# Mutation log: a nanobody against a BrnT family toxin

Target, a bacterial BrnT family toxin: MKEIIFEWDENKNQLNKVKHRIDFEEAKTVFYDDDAILFDDPDHSLEEERFLILGITEHDKLCIVSHCYRGEDNIIRIISARKATKNETKTYIRFAGGGRL
Starting nanobody, the first incumbent: QVQLVETGGGLVQAGGSLRLSCAASGRTSSISIIAWFRQAPGTEREFVALILSSGITLYADSVKGRFVISRDNDKNMAYLQMNSLKSEDTAIYYCGARTKAYYDSSGYLVADSYWGQGTQVTVSS

Modelled complex:
């Protein structure tokens, strides 16, 4: 079993902190939210499959974290992070009458 | 199956406080998220606050700093302490509970959700 490793471009981290008030150190804590939801990134580029994870950070923020996998899928590269929209918040907290989310 | 019952609603003056309770019964060990929603006439039900079994919380911007959600897992209770109430907080408040989401054998993301009957909160000026 391989240990999960997080990496990122530090220049992008600083830009993300300025733009979204979220740094990638906080963003990585979303991956430890047991209720987080993972789905494909519909806007990703052709050469690297990207994913979105929707979850709550250690600082009680519901965030979307764009990332990709590297190595033997044990390396998570964080690309960007932002606060969830109202619609994404509804997805995270959807209380349907059963079944699919 | 899980049943949720809200109590504690009522009439309160603006600036006042009220505490809502949500009692869960049935197969409560599967519950991961407990949340409060509210609905005013002519609007969609809106998110107020949630609390995970771990104690992590999330609040809507409109209530942050005024409302406090908590839970007591041993008693299967969740609470919403509402302070500094405003007329725009007037609504029916619903407790909701959800199991942890998982992918079923067909690849769909599923979870079970439950709602209480709601309790009216009215804030007068």
């Amino acid at each position: 079993m391989k240990e999960i490793i997080f990496e990122w471009d530090e220049n992008k981290n600083q830009l993300n902190k300025v733009k979204h008030r979220i740094d990638f150190e906080e963003a990585k804590t979303v991956f430890y939210d047991d209720d987080a939801i993972l789905f494909d990134d519909p806007d990703h580029s052709l050469e690297e499959e990207r994913f979105l994870i929707l979850g709550i950070t250690e600082h009680d923020k519901l965030c979307i974290v764009s990332h990709c996998y590297r190595g033997e899928d044990n390396i998570i590269r964080i690309i960007s992070a932002r606060k969830a929209t109202k619609n994404e918040t509804k997805t995270y907290i959807r209380f349907a009458g059963g079944g699919r989310l | 199956q899980v049943q949720l019952v809200e109590t504690g609603g009522g009439l309160v003056q603006a600036g006042g406080s009220l505490r809502l309770s949500c009692a869960a019964s049935g197969r409560t060990s599967s519950i991961s998220i407990i949340a409060w929603f509210r609905q005013a006439p002519g609007t969609e039900r809106e998110f107020v606050a949630l609390i995970l079994s771990s104690g992590i919380t999330l609040y809507a911007d409109s209530v942050k700093g005024r409302f406090v959600i908590s839970r007591d897992n041993d008693k299967n209770m969740a609470y919403l302490q509402m302070n500094s109430l405003k007329s725009e907080d007037t609504a029916i408040y619903y407790c909701g509970a959800r199991t942890k989401a998982y992918y079923d054998s067909s690849g769909y993301l599923v979870a079970d959700s439950y709602w209480g009957q709601g309790t009216q909160v009215t804030v007068s000026s």

Nothing described here was made or tested in a laboratory: the structures are computed models, and every effect on binding is a prediction. Residues are numbered sequentially along each chain.

Mutant 1 combined Ser53Arg in CDR2 with Tyr108Asn in CDR3. Together they were predicted to be deleterious, and the incumbent was kept. Ser53 had no steady contact with the target, while Tyr108 packed against target Arg100. The mutant could not be placed reliably on the toxin, so its own contacts are unknown. Putting a long, charged Arg where a small Ser had been may be part of the problem, but the contacts do not settle it.

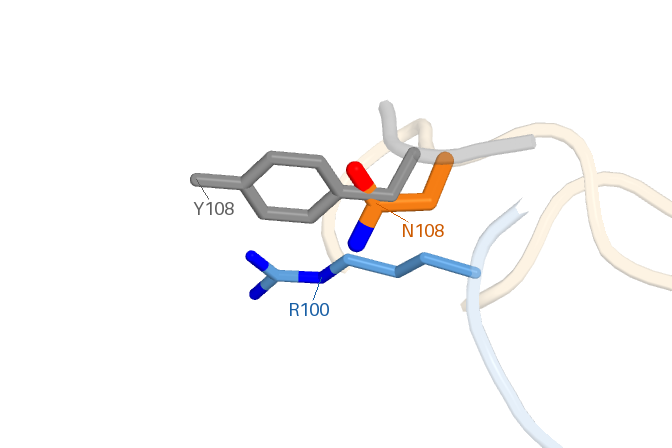
Close-up of Tyr108Asn near target Arg100, laid onto the earlier pose, with the old side chain gray, the new one orange and the target blue. Only one of the repeated predictions is pictured each time, with dashes for its possible hydrogen bonds; a bond that most other predictions lack is treated as absent in the text.

Mutant 2 carried four mutations: Ala35Val in CDR1, Leu52Tyr in CDR2, and Arg98Gly and Ala111Leu in CDR3. The set was a predicted loss and was not carried forward. In the incumbent, Arg98 hydrogen-bonded to the backbone of target Tyr92 and packed on Phe95. Ala35 also packed on Phe95, Ala111 paired backbone to backbone with Gly99, and Leu52 made only light contacts. No trustworthy pose came out for the mutant. Gly has no side chain with which to replace Arg98's contacts, a likely contributor among the four.

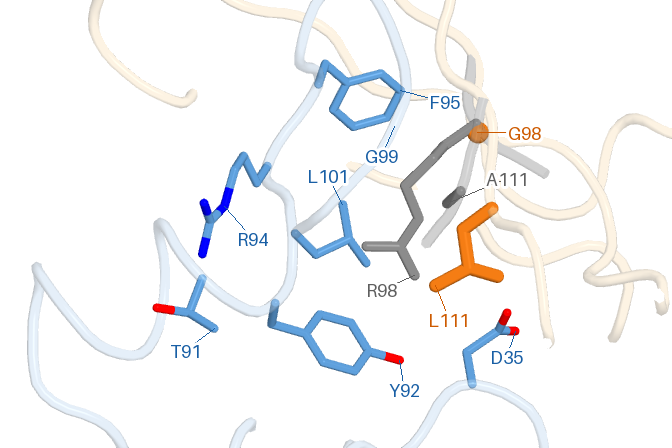
Arg98Gly and Ala111Leu, laid onto the earlier pose, near target Tyr92, Phe95, Gly99 and Leu101.

Mutant 3 brought together Ile33Lys in CDR1, Leu52Met in CDR2, and Tyr108Trp and Leu109Val in CDR3. The combination was predicted to be harmful, so the incumbent stayed. Ile33 had packed on target Asp35 and Phe95, and Leu109 on Ile37 and Leu101. The model gave no dependable placement for the mutant. Lys might look attractive beside an acidic Asp35, but it gives up a greasy side chain next to Phe95, which may have cost more.

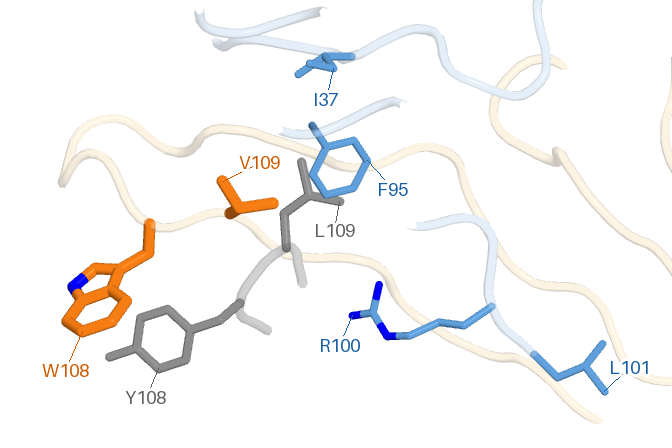
Leu109Val and Tyr108Trp near target Ile37, Phe95, Arg100 and Leu101.

Mutant 4 paired Ala35Leu in CDR1 with Gly96Tyr at the start of CDR3. This pair, too, was predicted to be deleterious, and the incumbent was unchanged. Both original residues are small and sat by target Phe95: Ala35 packed on it, and Gly96 touched it only lightly. The mutant's position on the target was uncertain. Both replacements add bulk, so crowding is a reasonable inference.

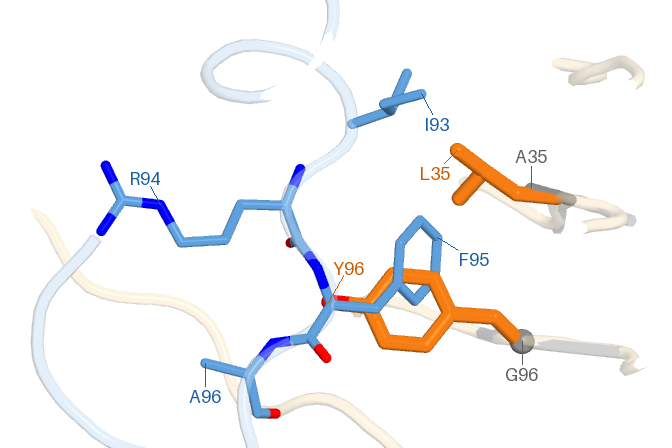
Gly96Tyr and Ala35Leu, laid onto the earlier pose, near target Ile93, Arg94, Phe95 and Ala96.

Mutant 5 held two CDR3 mutations, Arg98Trp and Val110Tyr. It was a predicted loss, and the incumbent remained. Arg98 had supplied the hydrogen bond to the backbone of target Tyr92 along with packing on Phe95, while Val110 packed on Gly99 and Arg100. The binding pose could not be modelled with confidence. Trp can stack on an aromatic ring but lacks Arg's positive charge, which may matter on a surface that includes Asp35.

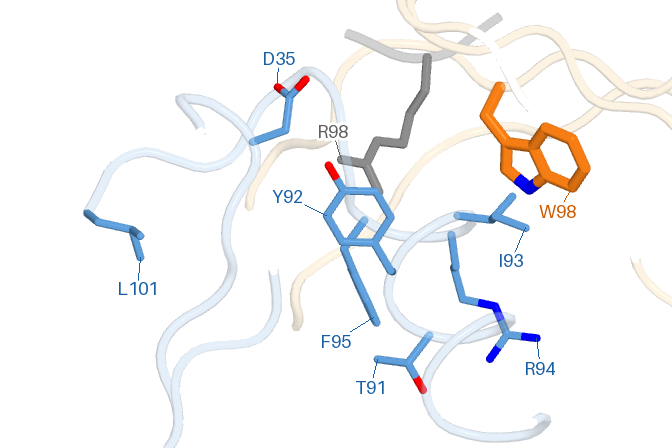
Arg98Trp near target Asp35, Tyr92, Phe95 and Leu101.

Mutant 6 joined Ile33Val in CDR1 to Leu58Phe in CDR2. The double change was predicted to be harmful and was dropped. Ile33 packed on target Asp35 and Phe95, and Leu58 on Leu62. The model was unsure where the mutant would sit. Both replacements are still hydrophobic, so the inference is that side-chain size, and not greasiness alone, matters for at least one of these positions.

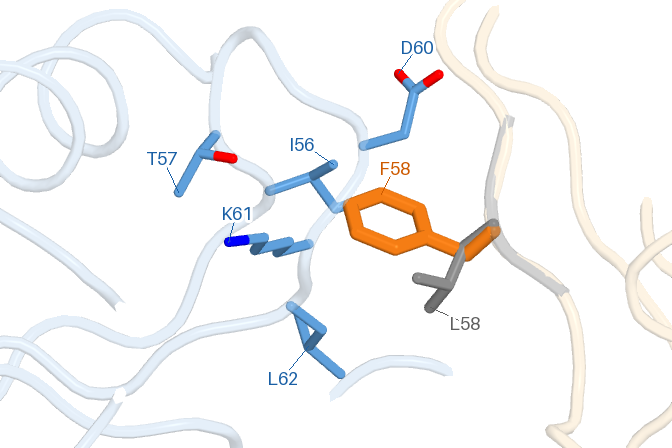
Leu58Phe, laid onto the earlier pose, near target Ile56, Asp60 and Leu62.

Mutant 7 combined Leu52Asn in CDR2 with Leu109Gln in CDR3. The pair was predicted to be strongly beneficial and became the new incumbent. Position 52 made the same light contacts before and after. Gln109 kept its packing on target Ile37, added packing on Phe95, and used its side chain to hydrogen-bond to the backbone of Leu38. Its backbone pairing moved from Leu101 to Gly98 as the whole pose shifted. A polar side chain that can both pack and hydrogen-bond probably suits this strand edge, though the pair was not separated.

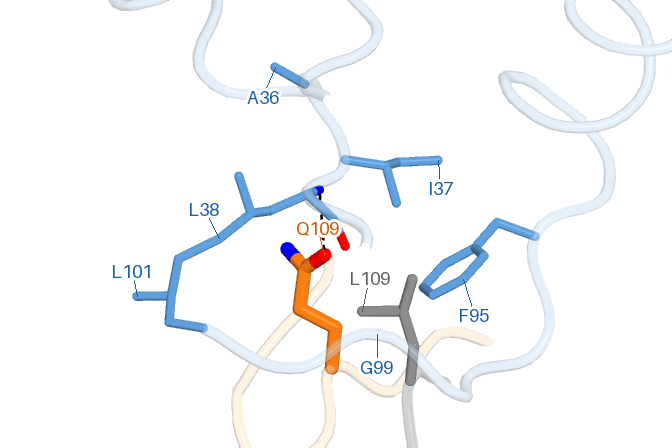
Leu109Gln near target Ile37, Leu38, Phe95, Gly99 and Leu101.

Mutant 8 introduced Leu50Phe in CDR2 and Ser113Asp in CDR3. The result was a large predicted loss, and the incumbent held. Leu50 packed on target Tyr92 and Ile93, and Ser113 on Arg94. An acidic Asp near Arg94 might have been expected to help by charge, yet the mutant had no reliable pose. The contacts do not explain the result; the larger Phe50 may have fitted poorly.

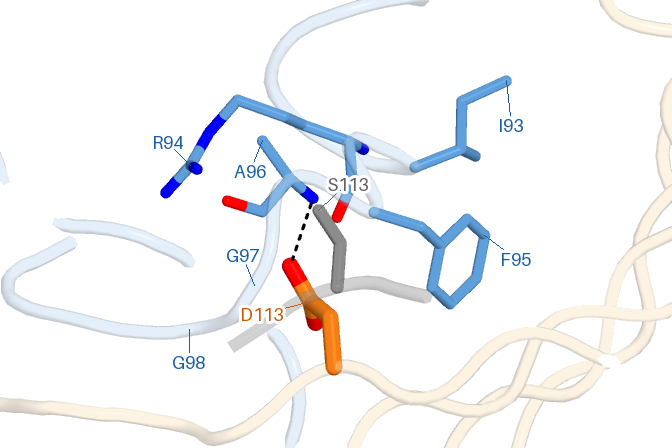
Ser113Asp near target Arg94, Phe95, Ala96 and Gly97.

Mutant 9 put together Ile33Thr in CDR1 and Ser53Arg in CDR2. The predicted effect was deleterious, so neither mutation was kept. Here the mutant could be modelled. Thr33 hydrogen-bonded to target Asp35 but no longer packed on Tyr92, and Arg53 formed a salt bridge with Asp34 in place of Ser53's hydrogen bonds to Asp35. The pose shifted, and Ala35 lost its packing on Ile93. New polar contacts apparently did not repay the lost hydrophobic ones.

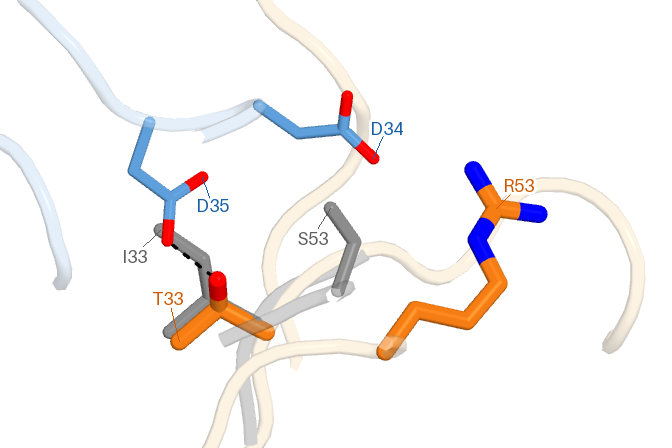
Ile33Thr and Ser53Arg near target Asp34 and Asp35, with the old binder laid onto the new pose.

Mutant 10 paired Tyr108Asn with Ser113His, both in CDR3. The pair was predicted to be beneficial and was carried forward as the incumbent. Asn108 gave up Tyr108's packing on target Gly98 and made no steady contact. His113 still packed on Arg94 and gained a side-chain hydrogen bond to that residue's backbone. Nearby, Ala111 now packed on Phe95 and paired backbone to backbone with Ala96. The larger, polar His is the likelier source of the gain, although Asn108 came with it.

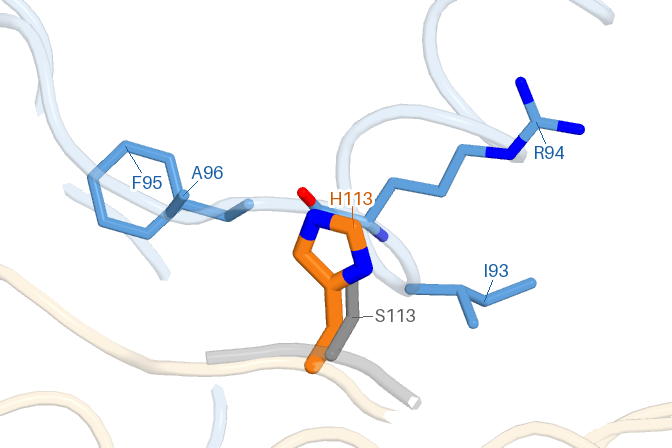
Ser113His near target Ile93, Arg94, Phe95 and Ala96.

Mutant 11 tested Gln109Leu with Val110Thr, side by side in CDR3. Together they were a large predicted loss, and the incumbent was retained. Gln109 had packed on target Ile37 and Phe95 and hydrogen-bonded to the backbone of Leu38; Val110 had only light contacts. The mutant's pose was not dependable. Leu cannot make a side-chain hydrogen bond, which would fit the loss, but Val110Thr may have contributed.

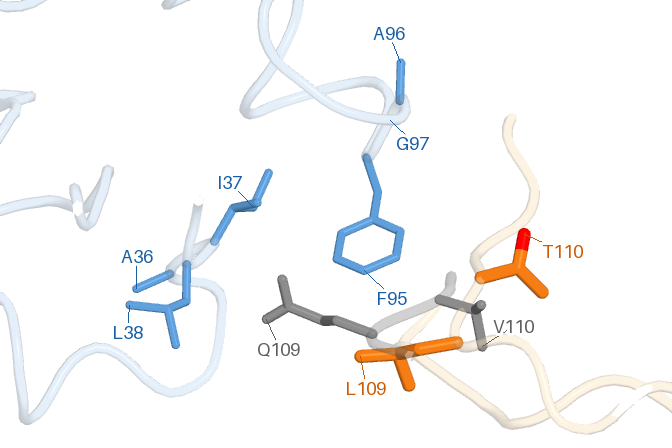
Gln109Leu and Val110Thr near target Ile37, Leu38, Phe95 and Ala96.

Mutant 12 linked Ile33Phe in CDR1 with Asp112Pro in CDR3. It was predicted to be severely deleterious and went no further. Ile33 packed on target Asp35 and Tyr92, whereas Asp112 only brushed Phe95. The model could not settle on a pose. Phe is hydrophobic but bulkier than Ile, so a poor fit at position 33 is possible; the proline could equally be responsible.

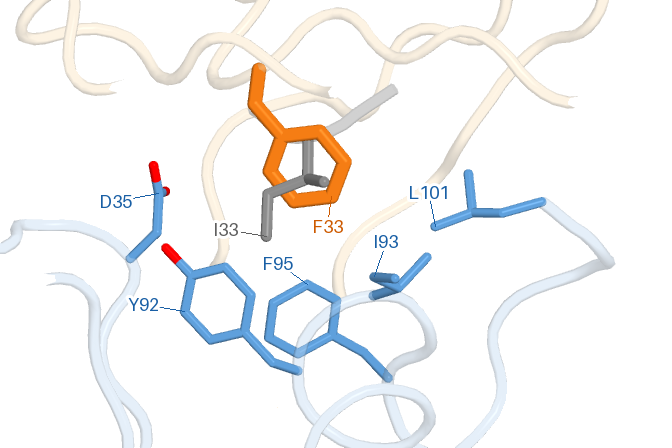
Ile33Phe near target Asp35, Tyr92, Ile93 and Phe95.

Mutant 13 carried Leu50Pro and Leu58Phe in CDR2 with Val110Pro and Ala111Pro in CDR3. This set was predicted to be very harmful, and the incumbent stood. Leu50 had packed on target Tyr92 and Ile93, Leu58 on Leu62, and Ala111 on Phe95 while pairing through its backbone with Ala96. The mutant's placement was unreliable. Proline has no backbone hydrogen to donate and is rigid, so it may have disturbed that pairing, but four changes at once hide the main cause.

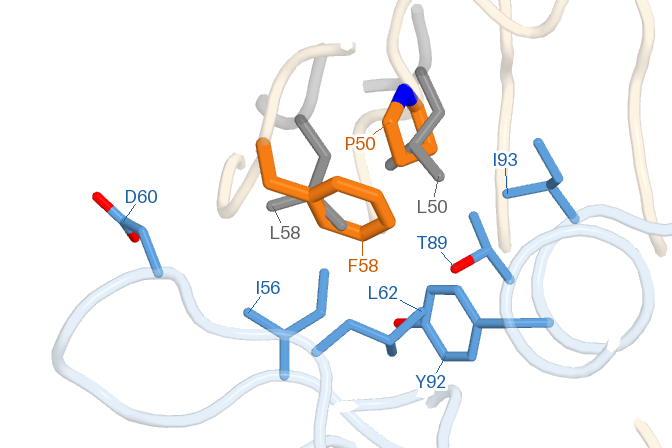
Leu58Phe and Leu50Pro near target Ile56, Leu62, Tyr92 and Ile93.

Mutant 14 combined three CDR2 mutations, Asn52Leu, Ser54Arg and Ile56Arg, with Ala101Pro in CDR3. The set was predicted to be helpful and became the incumbent. Arg56 replaced Ile56's packing on target Ile56 with wider packing across Thr29, Ile56, Thr57 and Glu58, plus side-chain hydrogen bonds to the backbone of Thr29 and Ile56. Leu52 now packed on Asp35 and Ile56, and Pro101 on Asp35 and Phe95; Arg54 made only light contacts. The long, charged Arg56 plausibly did much of the work, but the four were not tested apart.

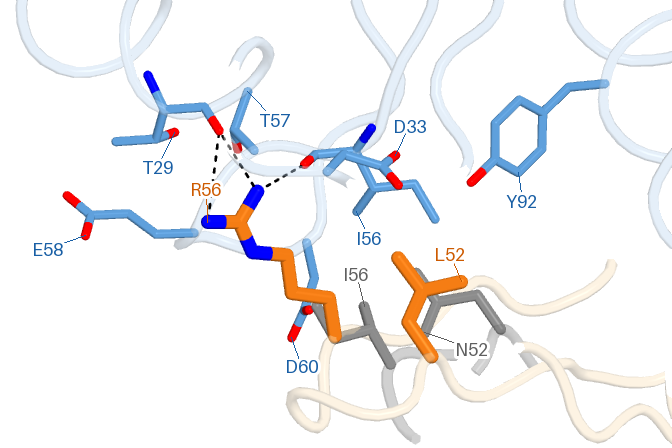
Ile56Arg and Asn52Leu near target Thr29, Ile56, Thr57 and Glu58.

Mutant 15 joined Thr57His in CDR2 to Pro101Tyr in CDR3. The pair was predicted to be deleterious, leaving the incumbent in place. His57 kept the backbone hydrogen bond to target Asp60 but lost the one made by Thr57's side chain. Tyr101 touched Phe95 only lightly, where Pro101 had packed on it and on Asp35. Arg98 also lost its contacts with Phe95. Arg54 gained a salt bridge with Asp34, which evidently did not compensate. The bulk of Tyr101 may have disturbed its surroundings.

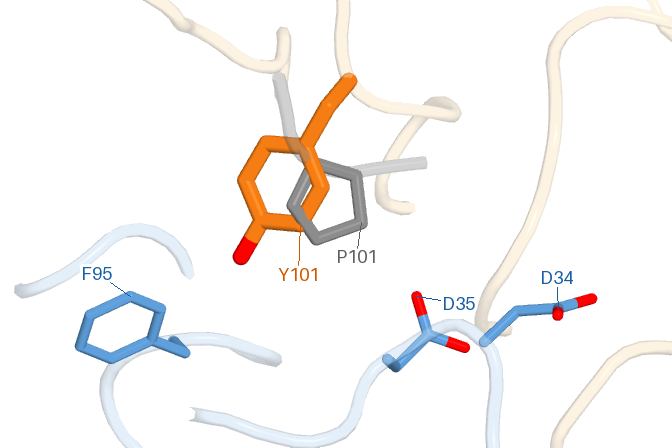
Pro101Tyr near target Asp34, Asp35 and Phe95.

Mutant 16 brought Leu50Ala, Arg54Asn and Arg56Ala in CDR2 together with Arg98Lys in CDR3. A large loss was predicted, and the incumbent was kept. Arg98 had formed a salt bridge with target Asp35, a hydrogen bond to the backbone of Phe95, and packing on both and on Ala96. Leu50 packed on Tyr92, and Arg56 held its broad set of contacts. No firm pose emerged. Ala at 50 and 56 removes most of the side chain, a probable cause; Lys98 keeps the charge, so its share is unclear.

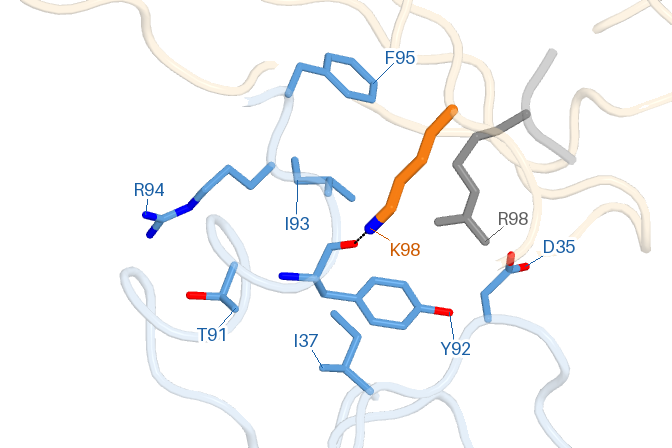
Arg98Lys near target Asp35, Tyr92, Ile93 and Phe95.

Mutant 17 contained Ile33Pro in CDR1 and Val110Asn in CDR3. It was predicted to be markedly harmful and was set aside. Pro33 still packed on target Asp35 but not on Ala96, and Asn110 lost Val110's light touch on Phe95. The pose moved: Phe37 no longer packed on Ile93, nor Leu50 on Tyr92, although Arg54 gained a salt bridge with Asp34. Reduced hydrophobic packing is the simplest reading.

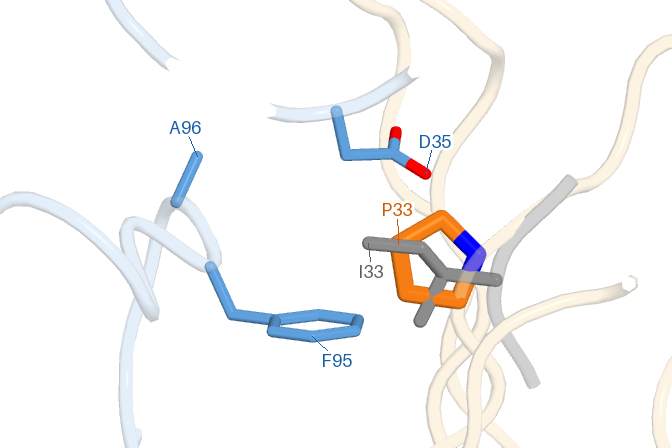
Ile33Pro near target Asp35, Phe95 and Ala96.

Mutant 18 paired Arg98Leu with Pro101Leu, both in CDR3. The two were predicted to be strongly deleterious, and the incumbent was not replaced. Arg98 had its salt bridge with target Asp35 and its hydrogen bond to the backbone of Phe95, while Pro101 packed on both residues. The mutant could not be positioned with confidence. Leu carries no charge and cannot form that salt bridge, which probably accounts for part of the loss.

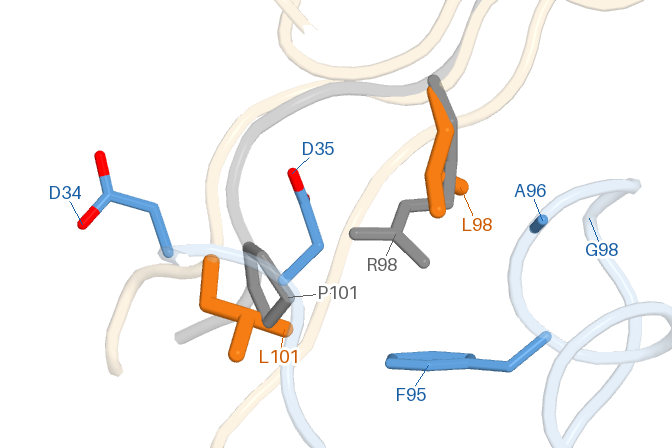
Arg98Leu and Pro101Leu, laid onto the earlier pose, near target Asp34, Asp35, Phe95 and Ala96.

Mutant 14 was therefore the overall best, with a large predicted gain over the starting nanobody.

Final nanobody: QVQLVETGGGLVQAGGSLRLSCAASGRTSSISIIAWFRQAPGTEREFVALILSRGRTLYADSVKGRFVISRDNDKNMAYLQMNSLKSEDTAIYYCGARTKPYYDSSGNQVADHYWGQGTQVTVSS

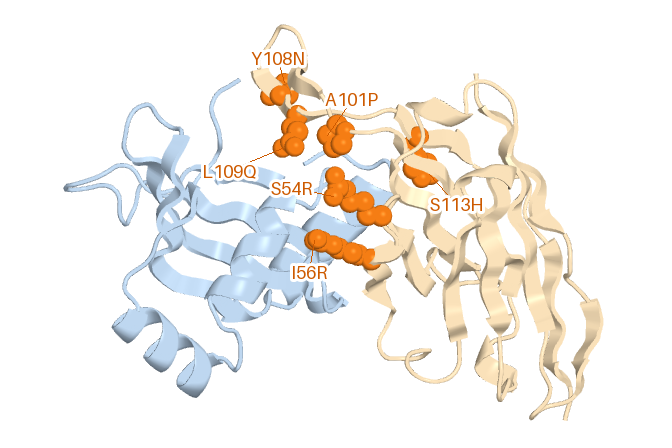
The whole final complex, with the target pale blue, the binder pale orange and the side chains that differ from the start as orange spheres.

What this target wants from a binder

The predictions favored a hydrophobic center flanked by well-placed polar and charged groups. Binder Phe37, Phe47, Leu50 and Leu58 covered target Tyr92, Ile93 and Leu62, with Ile33 beside Asp35 and Ala96. Every replacement tried at 33, 50 or 58 belonged to a losing mutant, so medium-sized aliphatic residues look safest there. Small Ala35 also seems worth keeping, since Val and Leu both appeared only in losses.

Around this center, Arg98 answered Asp35 and the backbone of Phe95; Gly, Trp, Lys and Leu all came with losses, which suggests that charge alone may not be enough. Arg56 suited the stretch from Thr29 to Glu58, Thr57 suited Asp60, and Gln109 and His113 suited the strand and loop around Phe95. Pro101 fared better than Tyr or Leu. Position 52 was less clear, as both Asn and Leu appeared in winning mutants, and so was 108, where Asn appeared in a loss and a gain.

The predictions advised against extra bulk near Phe95, proline at 33, 50 or 110 to 112, and trading hydrophobic packing for a lone salt bridge to Asp34. Because every mutant carried more than one mutation, these remain leanings, not proven rules for single positions.